# Designing a minibinder against a PcfK-like protein

The target is a PcfK-like protein from Chryseobacterium, possibly a single domain of it. The site is mostly helical and mixes aromatic and aliphatic side chains with charged ones, many of them lysines.

Target sequence: MQNDIYMKEQNKKELLAQFYADLANGYAHKYGMDEFVGKTLDKALEYSPKNIYANLLKSTFQQAKLEYVAGQLGIKNLENPEELQNIRFYPRALALLQETKAQFSNIDNLGYVPMPEGAYEEWLGNMKGEANRQKSEALAERMKQINAENQKQKQQEALRKAQEQKKKESQQSNEKAQYFPIDPKHL

Starting binder, 89 residues: MSRRLREILSKLLRIFSRLFSKSPEGRELIRALKEALENNSDPPPIKPPYHVPIFSSFFSDDEDDEEGRNEAKELFNLLEELVKEEEEE

The predicted pose of the binder on its target:
Amino acid sequence: MQNDIYMKEQNKKELLAQFYADLANGYAHKYGMDEFVGKTLDKALEYSPKNIYANLLKSTFQQAKLEYVAGQLGIKNLENPEELQNIRFYPRALALLQETKAQFSNIDNLGYVPMPEGAYEEWLGNMKGEANRQKSEALAERMKQINAENQKQKQQEALRKAQEQKKKESQQSNEKAQYFPIDPKHL
Amino acid sequence: MSRRLREILSKLLRIFSRLFSKSPEGRELIRALKEALENNSDPPPIKPPYHVPIFSSFFSDDEDDEEGRNEAKELFNLLEELVKEEEEE
């Protein structure tokens, strides 16, 4: 298992960067894309420059901003080369186009490959399985300690059953949360 | 889970529940935050880059929520304070 136990390897600064990216995403969905969205994404990338989620969000932000600015210039279809050539005469819009292209290149250089269908759910299930294995090992060690202590005080199976009930309750909410695969073509 | 992280997750849950329940990504994050806080055991994992948010328009339908905008800015500042504290340690 490569670095798949991210919680053990992520520093707190990178976790906070993820929260910046989540804030930017939620704000943009609720209030639209304004200066706050860009500022917040810049903070996410300042603290975690390789965070692919934040980089993809920034590319979406820049593309939306480019579409807005281009629309103000009468460019209705950014895929139409004849219309796009007019952007040359507007230095701020041209700079924004170049920044947007640079961001897509940056994402490519990070090695982003859209995940195959189902890969995220498989990865999440493996993480839950490893966590359960660690909990079972910890429980077995605790029971070993309890059994040694209870040599003086006849063993009580009820303690172990109560712990097992808590585990079952925490496990029954599985697989209802879904994360959609990130796929730039579906954006 | 550290006490400080729990405070941040609680703030995130409140703000995301208030502001971001309209998007599927927001609802799933809200669910994950609720589970983490109820279980009081594990922080949420770092999300893999599976989903780029789809912005259907540059403008939001919820233009008059000044209190929500201020809460988002407050969370921004809270995160900055925590990063500074982390860098000092």

All structures and outcomes here are computed rather than measured, so every statement about binding is a prediction drawn from a modeled interface. Each step mutates the template, the best design so far, which is replaced only when a variant outperforms it. Residues belong to the binder unless introduced as the target's.

## Step 1: H51N+F55L

Problem: In the binder's long loop, H51 has no stable contact, while F55 rests against target A28, H29, M33, L57 and T60. What does H51N+F55L do?

Solution: Predicted affinity is about the same, and the template stays. The binder shifts, with N51 grazing target M115 and L55 grazing target H29. The phenylalanine seems less important than its contacts suggest.

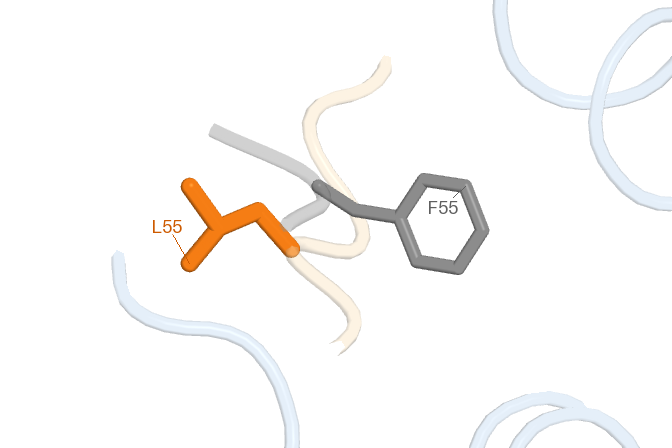
F55L with the old binder overlaid on the new pose and no target residue in range; close-ups show old side chains gray, new ones orange and target residues blue. Each close-up shows one of several predicted models, with close polar atoms joined by dashes; a bond that most other predictions lack is treated as absent in the text.

## Step 2: I8R+L19F+P49D

Problem: On helix 1, I8 has no lasting contact and L19 meets target K30; loop residue P49 lies against target Y53. How does I8R+L19F+P49D fare?

Solution: It underperforms in silico and is dropped. The pose moves, F19 meets target Y31, and neither R8 nor D49 finds a partner. Lost proline packing or extra bulk at position 19 may be responsible.

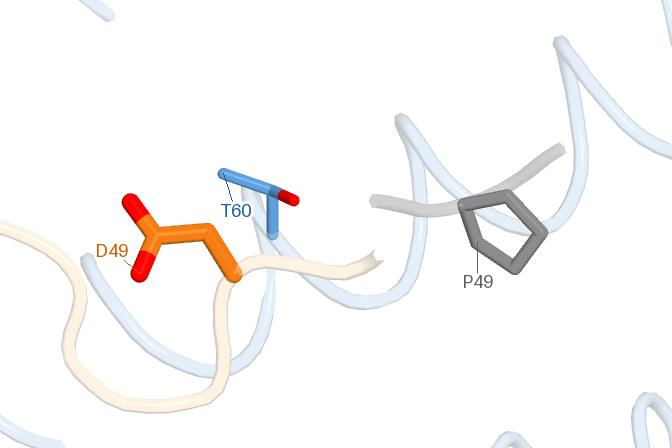
P49D with target T60, the old binder overlaid on the new pose.

## Step 3: F76Y

Problem: F76 on helix 3 sits among target Y20, F36, K39, T40 and K43. What happens when F76Y adds a hydroxyl?

Solution: Predicted affinity holds level, so F76 remains. Despite a shift in pose, Y76 keeps the same neighbors and adds a backbone hydrogen bond with target Y20. Either ring appears to fit.

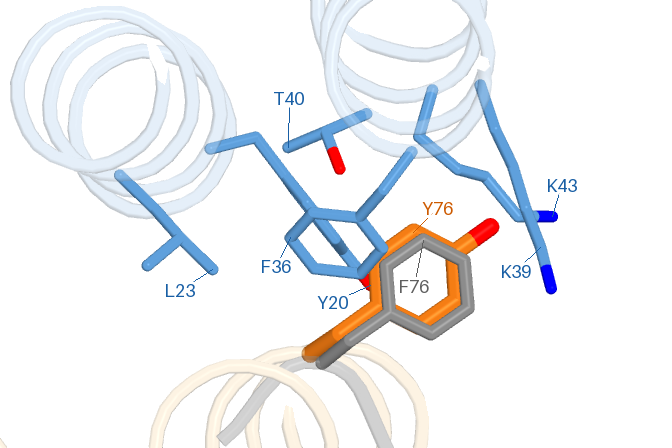
F76Y among target Y20, L23, F36, K39, T40 and K43.

## Step 4: F20M+H51D+F76Y

Problem: Loop residue F20 covers target L23, G26 and Y27, H51 has no regular partner, and F76 lies between target Y20 and F36. What comes of F20M+H51D+F76Y?

Solution: The variant roughly ties the template in silico and is set aside. In a shifted pose, M20 contacts target D22 and G26, D51 brushes target M115, and Y76 retains the ring's packing. Flexible, nonpolar methionine may be an adequate stand-in for F20.

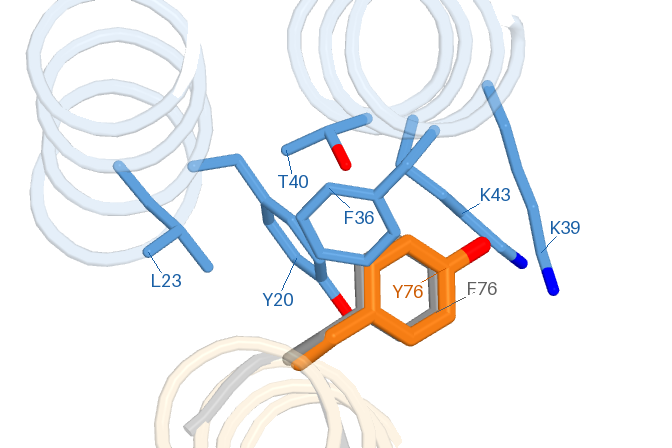
F76Y with target Y20, L23, F36, K39, T40 and K43.

## Step 5: F55K+F58D

Problem: F55 covers the patch around target M33 and L57. Loop neighbor F58 touches target M33 and A64, with a backbone hydrogen bond to the former. What does introducing charges through F55K+F58D do?

Solution: Expected binding hardly changes, and neither mutation is kept. The binder resettles, leaving K55 without a stable contact and D58 just reaching target H29. Both rings appear dispensable.

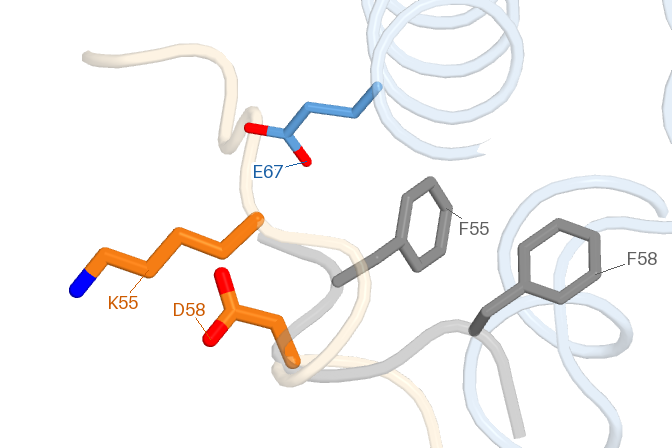
F55K+F58D with target E67, the old binder overlaid on the new pose.

## Step 6: Y50R+F58D+F76L

Problem: Loop residue Y50 leans on target M115, F58 on target M33 and A64, and F76 on the pocket around target Y20. How does Y50R+F58D+F76L compare?

Solution: It performs similarly in silico, leaving the template in place. The pose shifts, R50 and D58 disengage, and L76 keeps only target Y20 and F36. A smaller hydrophobic side chain may suffice in that pocket.

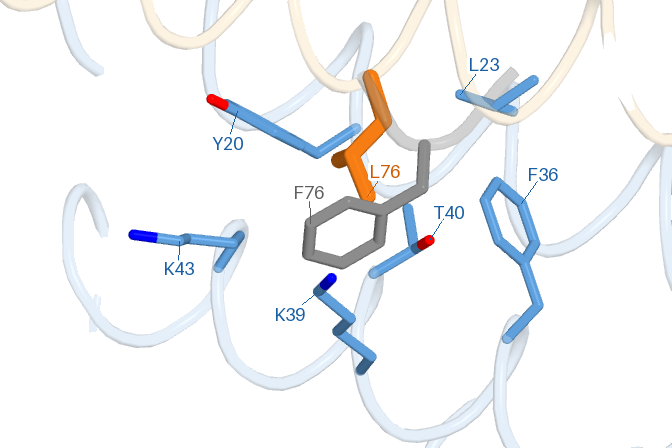
F76L among target Y20, L23, F36, K39, T40 and K43.

## Step 7: S23Y+F58S

Problem: S23, in the loop after helix 1, makes no consistent contact, while F58 lies on target M33 and A64. What follows from S23Y+F58S?

Solution: Predicted affinity increases, and this becomes the template. Y23 settles against target H29 and K30, while S58 skims target Y31, G32 and M33. Tyrosine's broad face plausibly suits the histidine ring and lysine's carbon chain, though neither mutation is tested alone.

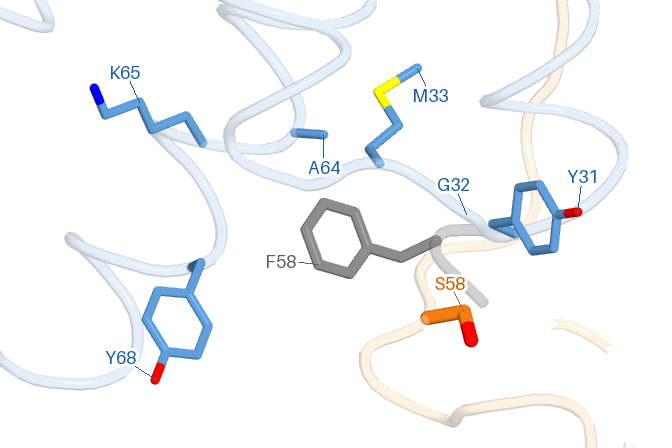
F58S with target Y31, G32, M33, A64, K65 and Y68.

## Step 8: L19F+N40Y

Problem: L19 now only brushes target K30 and Y31, and loop residue N40 has no steady partner. What do the rings of L19F+N40Y bring?

Solution: The variant is expected to be a weaker binder and is discarded. F19 grazes target K30, Y40 stays unengaged, and the pose moves, separating P44 from target L124 and K47 from target Y120. L19F has again accompanied a decline, which casts suspicion on it without isolating it.

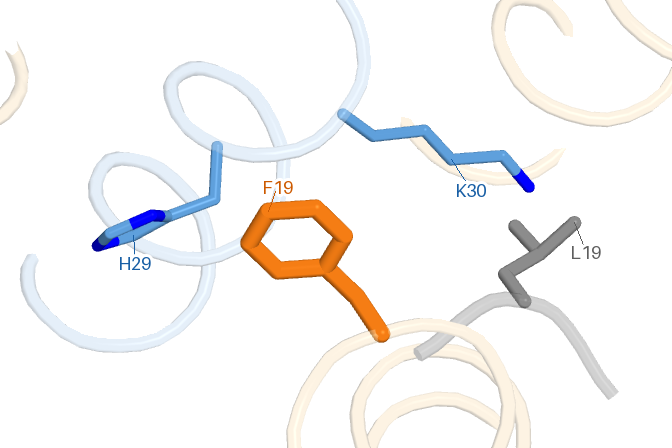
L19F with target H29 and K30, the old binder overlaid on the new pose.

## Step 9: D62E+L75N+E80D

Problem: Loop residue D62 lightly touches target K30. On helix 3, L75 meets target L23, while E80 hydrogen-bonds to target Y20 and Y47 and forms a salt bridge with target K43. What does D62E+L75N+E80D do?

Solution: Predicted affinity decreases sharply, and the template stands. The binder cannot be placed reliably, so its new contacts are unknown. Polar asparagine probably suits a leucine neighbor poorly, and aspartate may be too short to reach E80's partners.

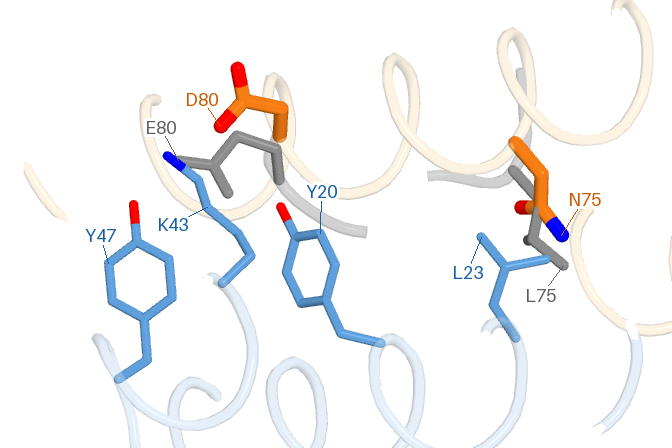
L75N+E80D with target Y20, L23, K43 and Y47.

## Step 10: I46Q+R69K

Problem: Loop residue I46 grazes target D22 and Y120. R69 on helix 3 lies along target Y27 and Y31, with a backbone hydrogen bond to the latter. Does I46Q+R69K matter?

Solution: Modeled binding is essentially unchanged, and neither mutation carries forward. In an altered pose, Q46 reaches target Y53, while K69 keeps both tyrosines but loses the hydrogen bond. Lysine's long, positive side chain seems able to replace arginine's.

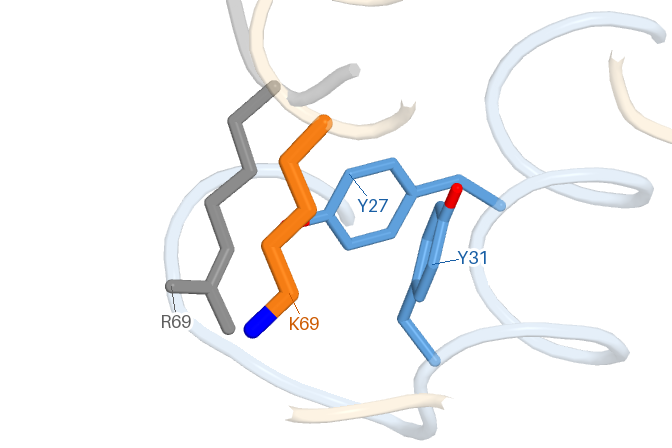
R69K beside target Y27 and Y31.

## Step 11: L75I

Problem: L75 presses against target L23. What happens when L75I moves the side chain's branch point?

Solution: Predicted affinity stays much the same, so leucine is retained. I75 still meets target L23, although the pose shifts and F16 leaves target D22. Nonpolar character may count for more here than exact shape.

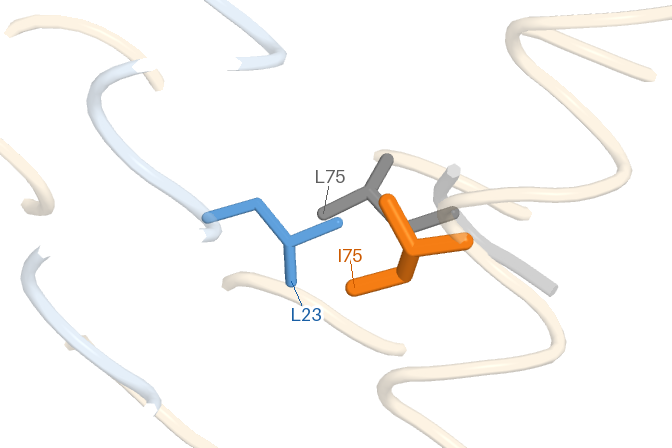
L75I beside target L23.

## Step 12: M1N+F20I+R69W

Problem: Terminal M1 has no stable contact, F20 covers target L23, G26 and Y27, and R69 lines target Y27 and Y31. How does M1N+F20I+R69W fare?

Solution: It is expected to be a far weaker binder and is rejected. No dependable pose emerges to explain why. Branched isoleucine may fit badly where methionine was tolerated, or tryptophan may crowd the tyrosines that accommodated lysine.

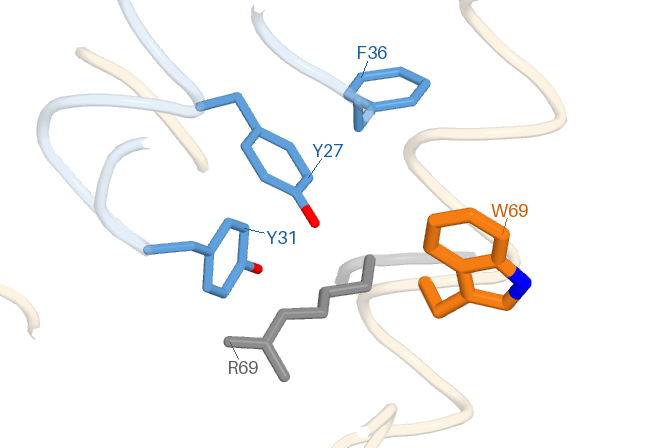
R69W in an overlay with target Y27, Y31 and F36.

## Step 13: I46S

Problem: I46 makes only glancing contact with target D22 and Y120. What does the smaller, polar side chain of I46S do?

Solution: It outperforms the template in silico and takes its place. S46 hydrogen-bonds to target D22 and rests against target Y53. Elsewhere, F76 gains a backbone hydrogen bond with target Y20, and V83 reaches target K13. A short hydroxyl side chain likely suits the aspartate, making a bond that neither isoleucine nor glutamine provided.

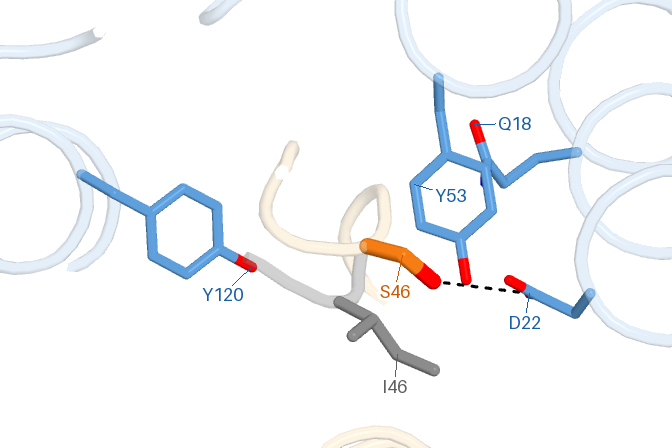
I46S with target Q18, D22, Y53 and Y120.

## Step 14: D65Y

Problem: Loop residue D65 sits against target Y31 and hydrogen-bonds to it. What is the effect of D65Y?

Solution: The two designs are about even in silico, and D65 stays. Y65 also contacts target Y31, now with a backbone hydrogen bond, while V83 and E87 lose their packing with target K13. This looks like an exchange of comparable interactions.

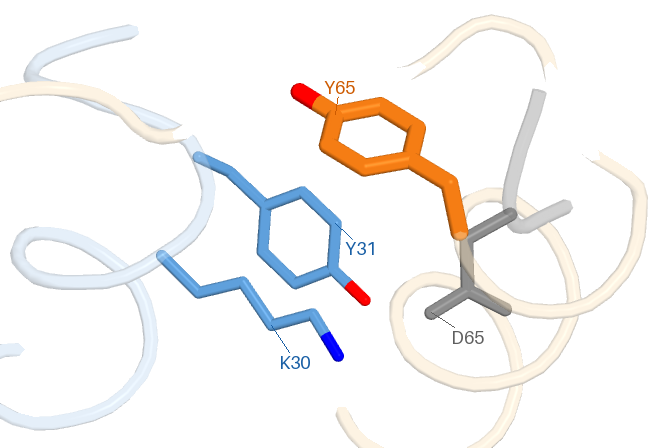
D65Y beside target K30 and Y31.

## Step 15: E25M+F55K+F59D

Problem: E25 on helix 2 and loop residue F59 currently lack steady partners, while F55 contacts target A28, H29, M33, L57 and T60. Where does E25M+F55K+F59D lead?

Solution: The variant is expected to be a stronger binder and becomes the template. M25 lies over target N25 and G26, K55 meets target K30, and D59 stays free. Nearby, V52 gains target L57 and P53 gains target H29. Methionine may cover the surface that glycine leaves open, but the new loop contacts could also contribute.

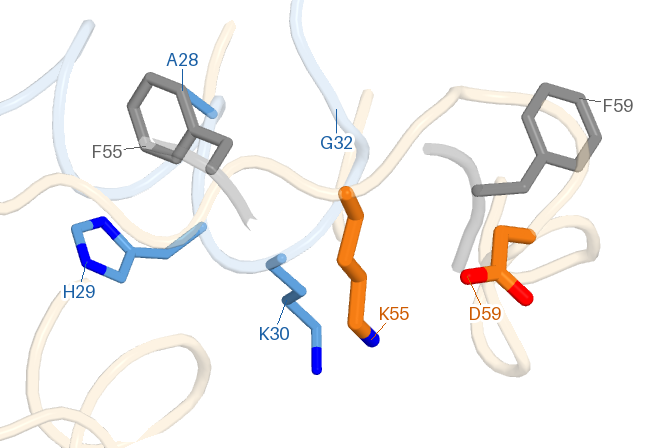
F55K+F59D with target A28, H29, K30 and G32, the old binder overlaid on the new pose.

## Step 16: L9K+P48R+Y50N

Problem: L9 on helix 1 touches target F19. In the loop, P48 nestles among target Y6, I52 and M115, and Y50 meets target P114. What does L9K+P48R+Y50N do?

Solution: It underperforms by a wide margin in silico and is dropped. The binder repositions, with R48 forming a salt bridge to target D22 and N50 a hydrogen bond to target Y112. However, K9 has no stable contact, and L12 also loses target F19. The polar links apparently cannot repay the lost hydrophobic packing.

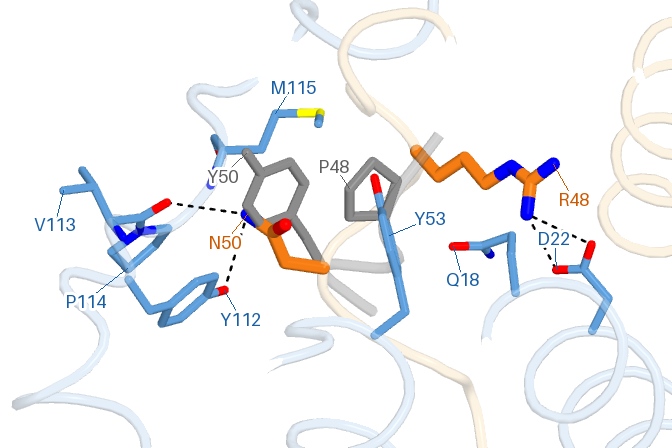
P48R+Y50N with target Q18, D22, Y53, Y112, V113, P114 and M115, the old binder overlaid on the new pose.

## Step 17: S57G

Problem: Loop residue S57 just reaches target Y31. What happens when S57G removes its side chain?

Solution: Predicted affinity scarcely moves, and the template is kept. G57 has no lasting contact, suggesting that the serine adds little.

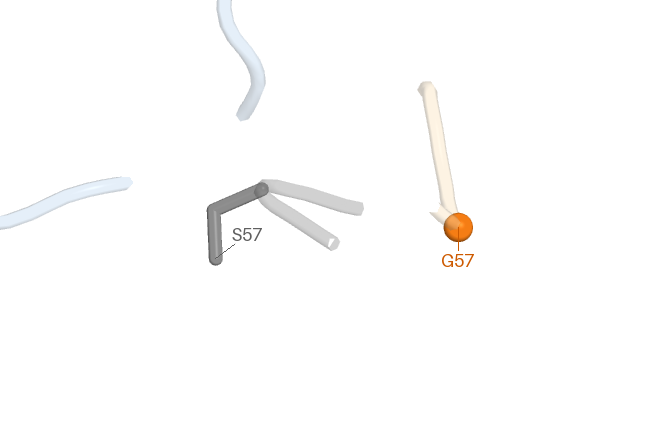
S57G with the old binder overlaid on the new pose and no target residue near enough to draw.

## Step 18: L19V

Problem: L19 rests on target K30. How does shortening it through L19V compare?

Solution: Expected binding is comparable, so L19 remains. V19 still lies against target K30 and adds a backbone hydrogen bond with it. A modest aliphatic side chain seems sufficient.

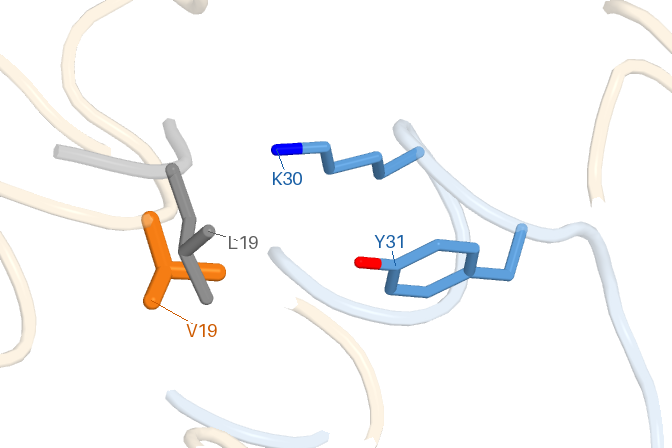
L19V beside target K30 and Y31.

## The resulting design

The best design comes from step 15 and carries S23Y+E25M+I46S+F55K+F58S+F59D. It is expected to be a far stronger binder than the starting design, and its interface is modeled with confidence.

Final sequence: MSRRLREILSKLLRIFSRLFSKYPMGRELIRALKEALENNSDPPPSKPPYHVPIKSSSDSDDEDDEEGRNEAKELFNLLEELVKEEEEE

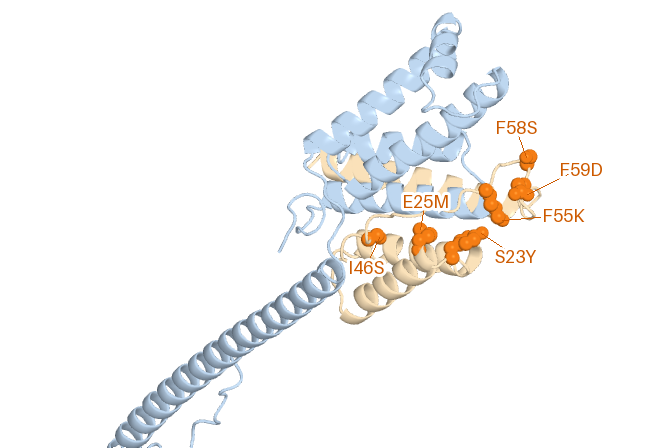
The whole final complex, with the target pale blue, the binder pale orange and side chains that differ from the start as orange spheres.

## What does this target want from a binder?

The predictions favor hydrophobic cover along the target helix bearing F19, Y20, L23 and Y27. Binder L9, L12, F16 and F20 supply it together with A72, L75, F76 and L79. Similar side chains are tolerated, including valine at 19, isoleucine at 75 and tyrosine at 76. Around this core, the models place E80 against target Y20, Y47 and K43, arginine or lysine at 69 along target Y27 and Y31, and loop prolines 48 and 49 on target I52 and Y53.

The clearest single predicted gain is serine at 46, within hydrogen-bonding reach of target D22. Tyrosine at 23 and methionine at 25 extend the packing over target N25, G26, H29 and K30, although each arrives with other mutations. Positions 55, 58 and 59 do not appear to need aromatic rings.

The predictions disfavor combinations that make hydrophobic contacts polar or charged at 9, 48, 49 or 75, shorten E80, or include L19F, F20I or R69W. Each warning comes from mutations made in groups, so the individual costs remain uncertain.